# A nanobody at the surface of anthranilate synthase

Target, anthranilate synthase (possibly a single domain): MRAFEGTAILGVCLGHQAINLAYGGTINRTAPVHGKASEIFHDGRGIFRGLQSPLKGGRYHSLAVEDLAPPLRITATTSDGVVMGVRHRSLPVEGVQFHPESVLTPEGKRLIANWLEGLGR

Starting binder, a 116-residue nanobody: EVQLVESGGGLVQAGGSLRLSCAASGSIPSIFLMGWYRQAPGKQRVVVASIMTGDHISYSNSVKGRFTISRDNAKNTVYLQMNSLKPEDTAVYYCWLNYGIGRPYWGQGTQVTVSS

Modelled complex:
């Protein structure tokens, strides 16, 4: 992650997992999800500001965060405890496990708009 | 291991109020997300209200303006104030706790019955 110092990053799905790995966390297998929407509870901040909690998020994955990297905080999760979002405590680095671009994620464009608005600050 | 103990359920007439409590006990280093689900007879368990670490509160549309979720972090307790109750609010109400990662914890449920 030192190569990304000074660069704002939003990681989606594999990118979310890569952020956790890069900052010292772990990823492991989870029950596979192949194109299903889940209820995603979130903190209402950053990329999630103004979005309903829970929101519906499309999921396509068989791996998930196991141990959260120390400089990250959890920003979103499912009711059964699968991490769905992380944010770096000090850097402009966020990730989501679900797919904001999916038709299964109705508020996905709003989430991306929130991210882009944060970059102009 | 965490244990969740609900209380405050019962029978109430339509238009009345109830206050549910859910106390979490055991080794609880932090609570990320707590809330309430309900299950009406023959229906799926659905979320009613949640409160996440910090102050992010969420309600289902069917209870907005009538129910208020709150918590007392010193007691690891979440409350659900239910006002203007309707017969369709009749359900078993389950307290629920999620640390953000790993398995969730569920209470045993408390019955709320709203008579017309």
């Amino acid at each position: 992650m030192r190569a990304f110092e000074g660069t704002a990053i939003l990681g989606v799905c594999l990118g979310h997992q890569a952020i956790n790995l890069a900052y010292g966390g772990t990823i492991n297998r989870t029950a596979p999800v192949h194109g299903k929407a889940s209820e995603i509870f979130h903190d209402g901040r950053g990329i999630f500001r103004g979005l309903q909690s829970p929101l519906k998020g499309g999921r396509y994955h068989s791996l998930a965060v196991e141990d959260l990297a120390p400089p990250l905080r959890i920003t979103a999760t499912t009711s059964d405890g699968v991490v769905m979002g992380v944010r770096h405590r000090s850097l402009p680095v966020e990730g989501v496990q679900f797919h904001p671009e999916s038709v299964l994620t109705p508020e996905g464009k709003r989430l991306i708009a929130n991210w882009l608005e944060g970059l102009g600050r | 291991e965490v244990q969740l103990v609900e209380s405050g359920g019962g029978l109430v007439q339509a238009g009345g109020s109830l206050r549910l409590s859910c106390a979490a006990s055991g080794s609880i280093p932090s609570i990320f997300l707590m809330g309430w689900y309900r299950q009406a007879p023959g229906k799926q368990r659905v979320v009613v209200a949640s409160i996440m670490t910090g102050d992010h509160i969420s309600y289902s549309n069917s209870v907005k303006g009538r129910f208020t979720i709150s918590r007392d972090n010193a007691k690891n307790t979440v409350y659900l104030q239910m006002n203007s109750l309707k017969p369709e609010d009749t359900a078993v109400y389950y307290c629920w706790l999620n640390y953000g990662i790993g398995r969730p914890y569920w209470g045993q449920g408390t019955q709320v019955t709203v008579s017309s």

The site combined strand residues of the target, including Phe41, His42, Val65, Glu66 and Ile74 to Thr77, with loops carrying Asp43 to Arg45, Gln52 to Pro54 and Thr78 to Val83. In the starting design, the binder's Leu33, Val47, Ser50, Met52 and Trp96 gathered around target Phe41. CDR1 touched Ile74 and Thr77, CDR2 reached the Asp43 and Ser53 loops, and CDR3 ran along Thr77 to Gly81. Numbering is sequential along each chain and follows no antibody scheme.

All structures and binding effects here were model predictions, and none was an experimental finding. Each mutant was built on the running best, at first the starting design, and compared with it.

## The Asp80 and Ser53 loops

Mutant P104I behaved as a severely compromised binder in the prediction. The binder's Pro104, in CDR3, had rested against target Asp80, but with isoleucine the complex could not be modelled reliably. A branched, greasy side chain may have been a poor neighbor for that exposed acid, though the contacts did not establish a cause. The change was dropped.

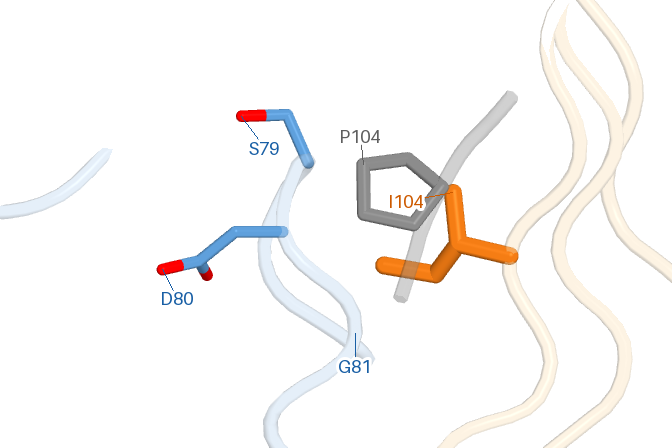
P104I near target Ser79, Asp80 and Gly81, with the old side chain gray, the new one orange and target residues blue, as in all close-ups. Each close-up shows one of several predicted models, with close polar atoms joined by dashes; the text follows the consensus of the predictions, so the two can differ.

With S58T, predicted binding deteriorated sharply versus the running best. Ser58 in the binder's CDR2 had touched target Ser53 and hydrogen-bonded to its backbone. Threonine kept the hydroxyl, yet no dependable binding arrangement emerged. Its extra methyl group may have crowded the loop or turned the hydroxyl away, so serine stayed.

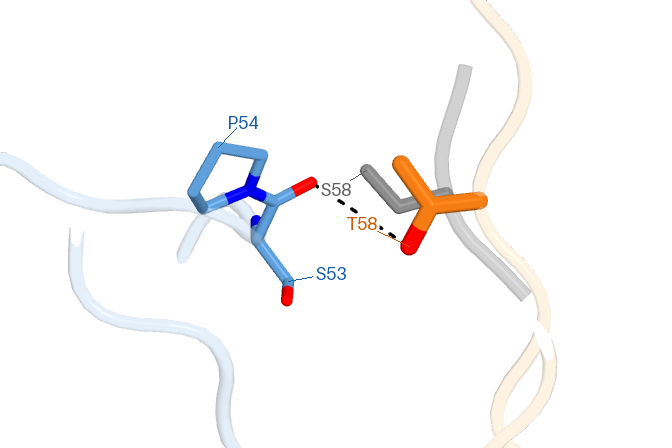
S58T beside target Ser53 and Pro54.

## Around Phe41 and the Gly81 backbone

The mutant combining S50E and D55S, both in CDR2, was predicted to be greatly impaired in binding. The binder's Ser50 had lain against target Phe41, and its Asp55 had formed a salt bridge with target Arg45. The mutant had no well-defined placement on the target. Burying a carboxylate beside an aromatic ring and removing an ion pair could each have been costly, but their effects could not be separated. Neither change was kept.

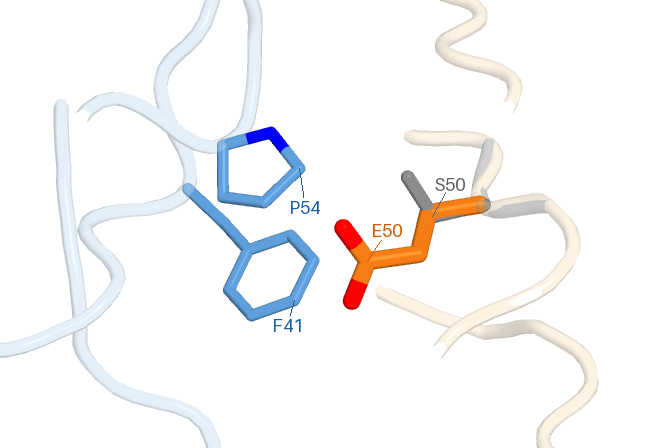
S50E near target Phe41 and Pro54, with the mutant laid onto the earlier design's pose.

The next change was G102P, and the computed outcome for binding was a steep decline. Gly102 in the binder's CDR3 had shared a backbone-to-backbone hydrogen bond with target Gly81. Proline lacks an amide hydrogen and restricts the backbone, and either property could have disrupted that pairing. The model could not place this mutant with certainty, and it was discarded.

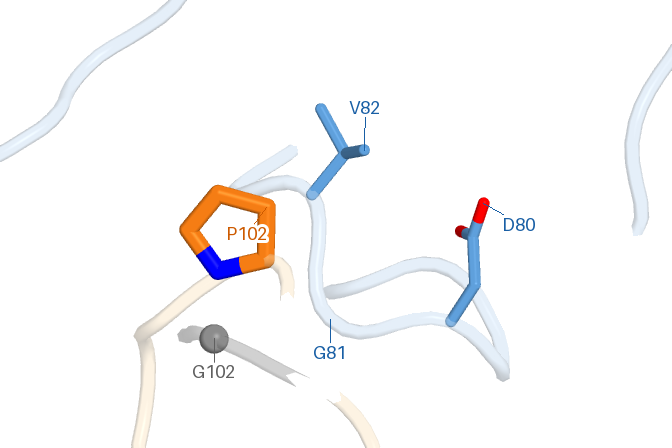
G102P beside target Asp80, Gly81 and Val82.

Together, M52L and G54D in CDR2 were strongly unfavorable for predicted binding. The binder's Met52 had stretched across target Phe41, His42 and Asp43, while Gly54 had no consistent partner. No trustworthy complex was obtained. Aspartate might have strained the CDR2 turn or been repelled by target Asp43, but leucine's different shape could also have mattered. Both were set aside.

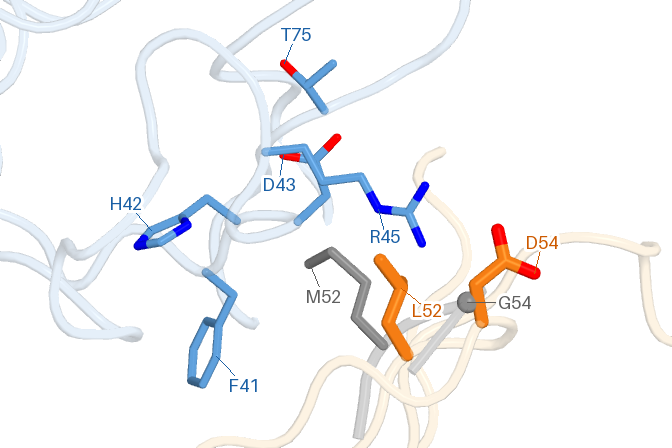
M52L and G54D near target Phe41, His42, Asp43, Arg45 and Thr75, with the mutant laid onto the earlier design's pose.

Judged against the running best, the L33V mutant's modelled hold on the target was much looser. Leu33, in the binder's CDR1, had been part of the cluster around target Phe41, and with valine the docking became uncertain. Both side chains are hydrophobic, but valine is shorter and may have left a gap beside the ring. Leucine was retained.

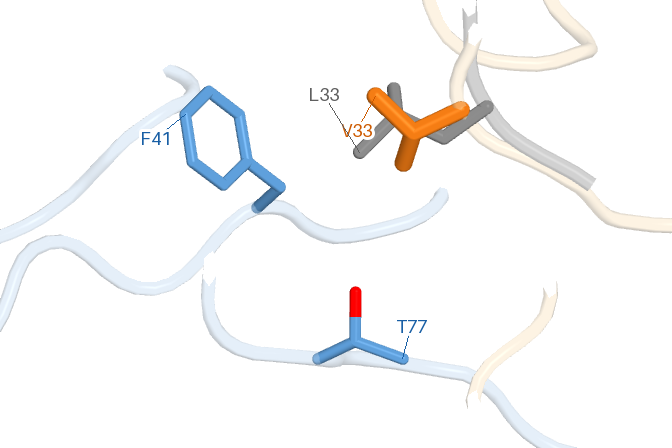
L33V near target Phe41 and Thr77.

## From Thr77 across to the Asp43 loop

Mutant N98V behaved as an improved binder in the model. Asn98 in the binder's CDR3 had hydrogen-bonded to the backbone of target Thr78 and Ser79, whereas valine only grazed those residues and Gly81. The binder's Gly100 also lost its hydrogen bond to Thr77, and Ile101 drew away from Val65 and Glu66. In exchange, binder Leu33 reached Thr77, and Met52 spread onto Ala76 and Thr77.

Hydrogen bonds at an interface must repay the cost of shedding water, and closer packing along this strand may have been worth more. N98V became the running best.

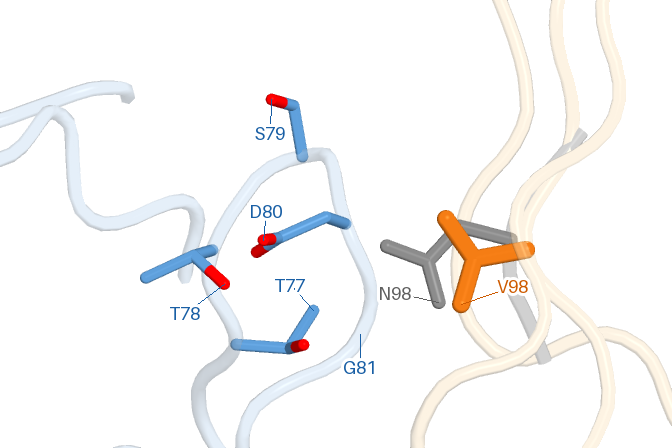
N98V beside target Thr77, Thr78, Ser79, Asp80 and Gly81.

With G54E and H56F in CDR2, predicted binding deteriorated markedly. In the running best, the backbone of binder Gly54 hydrogen-bonded to target Arg45, and His56 leaned on target Asp43 and Gly44. The mutant gave no credible bound structure. This was another poor result with an acid at position 54, hinting that the turn preferred glycine, but both cases involved a second change. The pair was not carried forward.

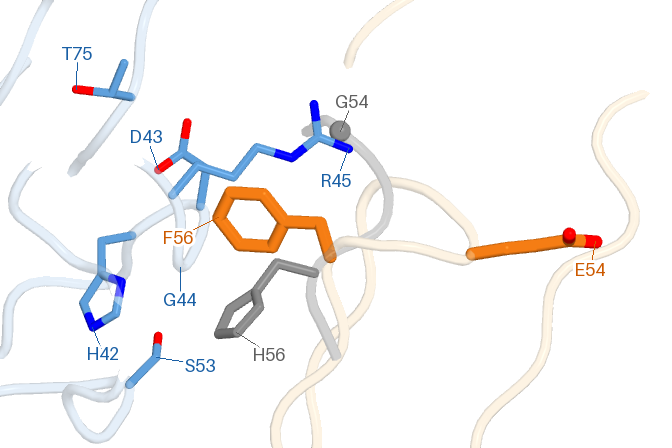
H56F and G54E near target His42 to Arg45, Ser53 and Thr75, with the mutant laid onto the earlier design's pose.

For the mutant carrying M52F and G102N, modelled binding was improved. The binder's Phe52 covered the same target residues as methionine had, Phe41 to Asp43 and Thr75 to Thr77. Asn102 preserved the backbone hydrogen bond to target Gly81, while binder Leu33 lost touch with Thr77.

A rigid ring may have suited that broad patch, and asparagine tolerates many of the backbone shapes that glycine adopts. The contacts did not explain the gain, however, and neither change could claim it alone. Both joined N98V in the running best.

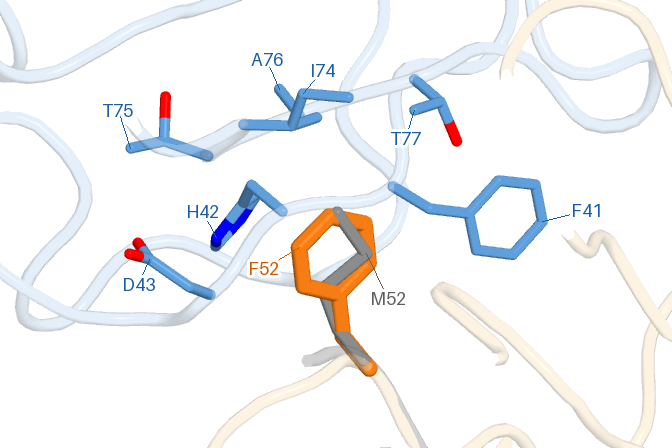
M52F against target Phe41 to Asp43 and Ile74 to Thr77.

## The Ile74 patch and the surfaces flanking it

The binder then received I101F, and the predicted outcome for binding was a decline. Ile101 in CDR3 had nestled against target Ile74 and Val83. Phenylalanine kept Val83 but traded Ile74 for Val65 and Glu66. The larger, flat ring apparently fitted this aliphatic patch less well, so isoleucine remained.

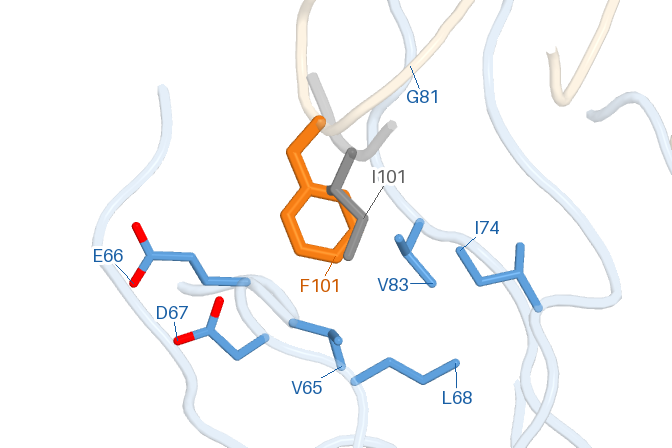
I101F among target Val65, Glu66, Leu68, Ile74 and Val83.

H56Y, in CDR2, was neutral for computed binding. Tyrosine kept the binder's contacts with target Asp43 and Gly44, added His42 and Ser53, and hydrogen-bonded to the backbone of Leu51. The wider reach brought no clear advantage, perhaps because desolvating this polar edge offset it. His56 stayed, although the position evidently had room for a larger ring.

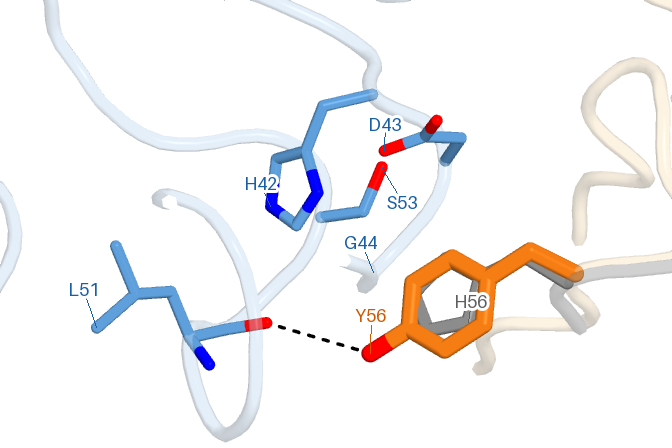
H56Y near target His42, Asp43, Gly44, Leu51 and Ser53.

Against the running best, the F52V mutant's predicted hold was neither firmer nor looser. Valine in the binder's CDR2 still met target Phe41, His42 and Asp43 but no longer reached Thr75 to Thr77. The binder's Phe32 took up contact with that stretch, which may have compensated. An aromatic residue at 52 therefore seemed dispensable, though Phe52 was kept.

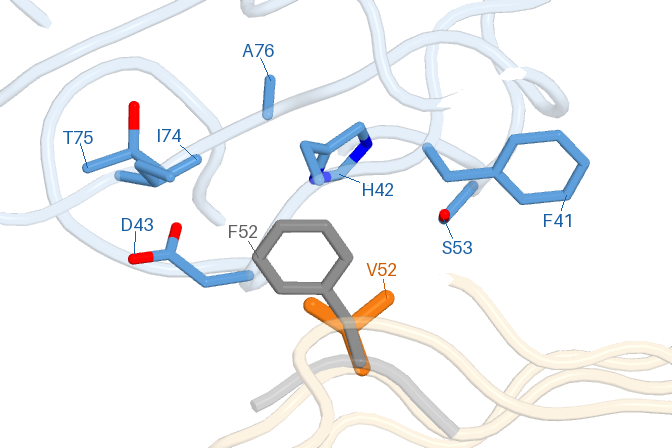
F52V near target Phe41 to Asp43 and Ile74 to Ala76.

The mutant with F32Y and N102I behaved as a badly compromised binder in the prediction. The binder's Phe32, in CDR1, had touched target Ile74, and Asn102 had made the CDR3 backbone link to Gly81. The mutant's position on the target was unresolved. Tyrosine may have brought a hydroxyl into a nonpolar spot, or isoleucine may have resisted the backbone shape that glycine and asparagine allowed. Blame could not be assigned, and both were dropped.

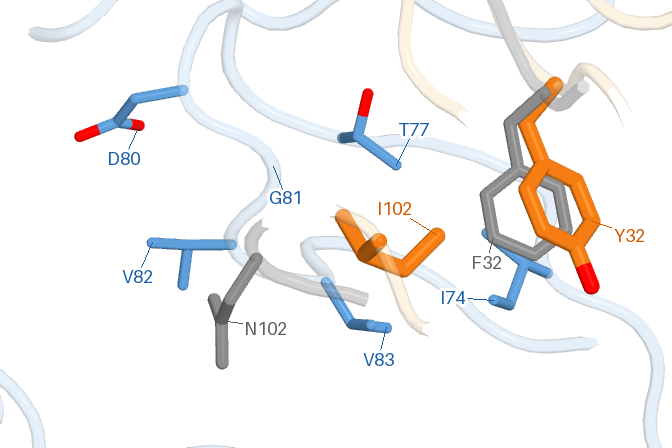
N102I and F32Y near target Ile74, Thr77 and Asp80 to Val83.

With P104E in CDR3, predicted binding held steady. Glutamate lay against target Asp80 as proline had, despite their like charges. Elsewhere, binder Asp55 regained its salt bridge to Arg45, which had lapsed in the running best, and Val98 settled against Gly81.

Proline's ring was thus not essential, at least in this background. A flexible glutamate could perhaps turn its charge toward water, an option the bulky, nonpolar isoleucine lacked. Pro104 was retained.

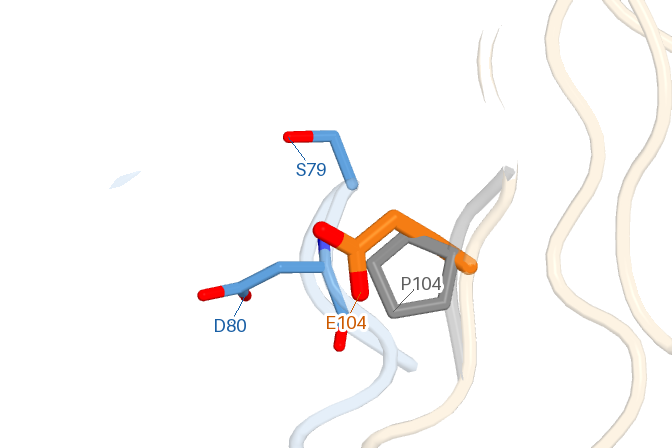
P104E beside target Ser79 and Asp80.

In predicted binding, the I101R mutant was impaired. Arginine in the binder's CDR3 left target Ile74 and Val83 and lay along Glu66 and Asp67, hydrogen-bonding to the Glu66 backbone and forming a salt bridge with Asp67. Exposed ion pairs compete with water and often yield little. Like phenylalanine, arginine gave up Ile74, which suggested that this hydrophobic contact mattered more than its replacements. The change was discarded.

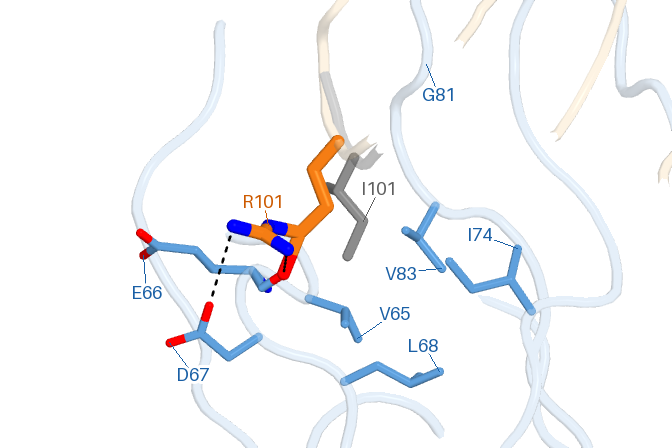
I101R near target Val65 to Leu68, Ile74 and Val83.

The change F32I was made in CDR1, and the modelled outcome for binding was an improvement. Isoleucine kept the contact with target Ile74, and the binder's Phe52 now reached Ile74 too. The Asp55 salt bridge to Arg45 returned, and binder Val98 pressed against Gly81. Those last contacts had also appeared with P104E without benefit, so the likelier explanation was that a smaller residue let Phe52 share Ile74. F32I entered the running best.

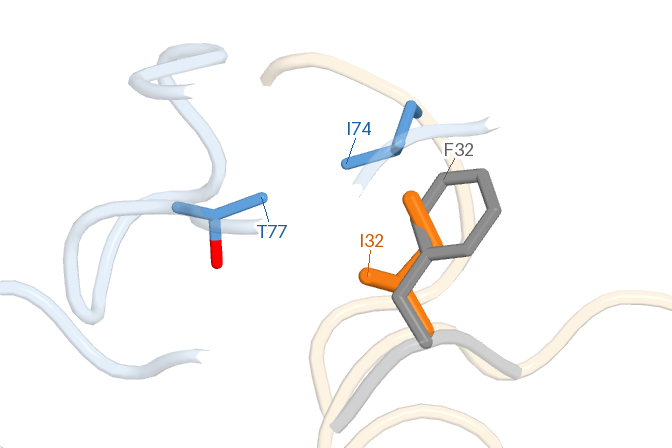
F32I beside target Ile74 and Thr77.

Together, F52W and Y59W in CDR2 were unfavorable for predicted binding. The binder's Trp52 retained most of phenylalanine's footprint but lost target Thr77. Tyr59 had hydrogen-bonded through its backbone to target Gln52, which Trp59 only brushed. Losing a backbone bond suggested that the added bulk had shifted CDR2, though either tryptophan could have been responsible. Neither was kept.

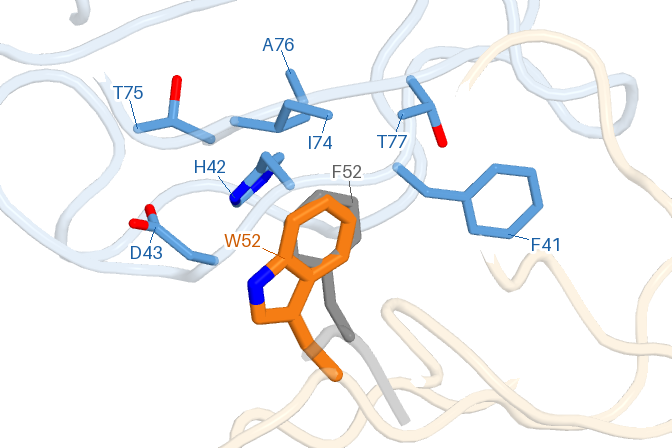
F52W against target Phe41 to Asp43 and Ile74 to Thr77.

## The whole interface

The best design overall carried F32I, M52F, N98V and G102N. It was predicted to bind far better than the starting nanobody, with a confidently modelled interface.

Its sequence: EVQLVESGGGLVQAGGSLRLSCAASGSIPSIILMGWYRQAPGKQRVVVASIFTGDHISYSNSVKGRFTISRDNAKNTVYLQMNSLKPEDTAVYYCWLVYGINRPYWGQGTQVTVSS

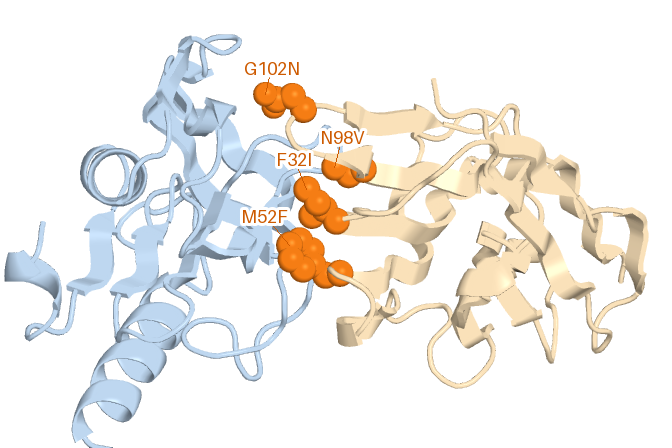
The final complex, with the target pale blue, the binder pale orange and side chains that differ from the start as orange spheres.

The predictions favored a binder built around two hydrophobic patches. Target Phe41 was enclosed by binder Leu33, Val47, Ser50, Phe52 and Trp96, with leucine preferred over the shorter valine at 33. Position 52 accepted phenylalanine or valine, while Val47 and Trp96 were never varied. Target Ile74 was best served by isoleucine at binder positions 32 and 101, the latter also meeting Val83.

Around these patches, the predictions favored a small nonpolar residue at binder position 98, serine at 58, and glycine or asparagine at 102 with the backbone paired to target Gly81. Position 56 accepted histidine or tyrosine, and 104 accepted proline or glutamate.

They argued against threonine at 58, proline at 102, isoleucine at 104, and phenylalanine or arginine at 101. Acids at 50 or 54, tyrosine at 32, isoleucine at 102 and tryptophan at 52 or 59 were also suspect, though seen only in paired changes. Overall, the predictions favored close-fitting nonpolar side chains at Phe41 and Ile74 over extra polar bonds around the rim.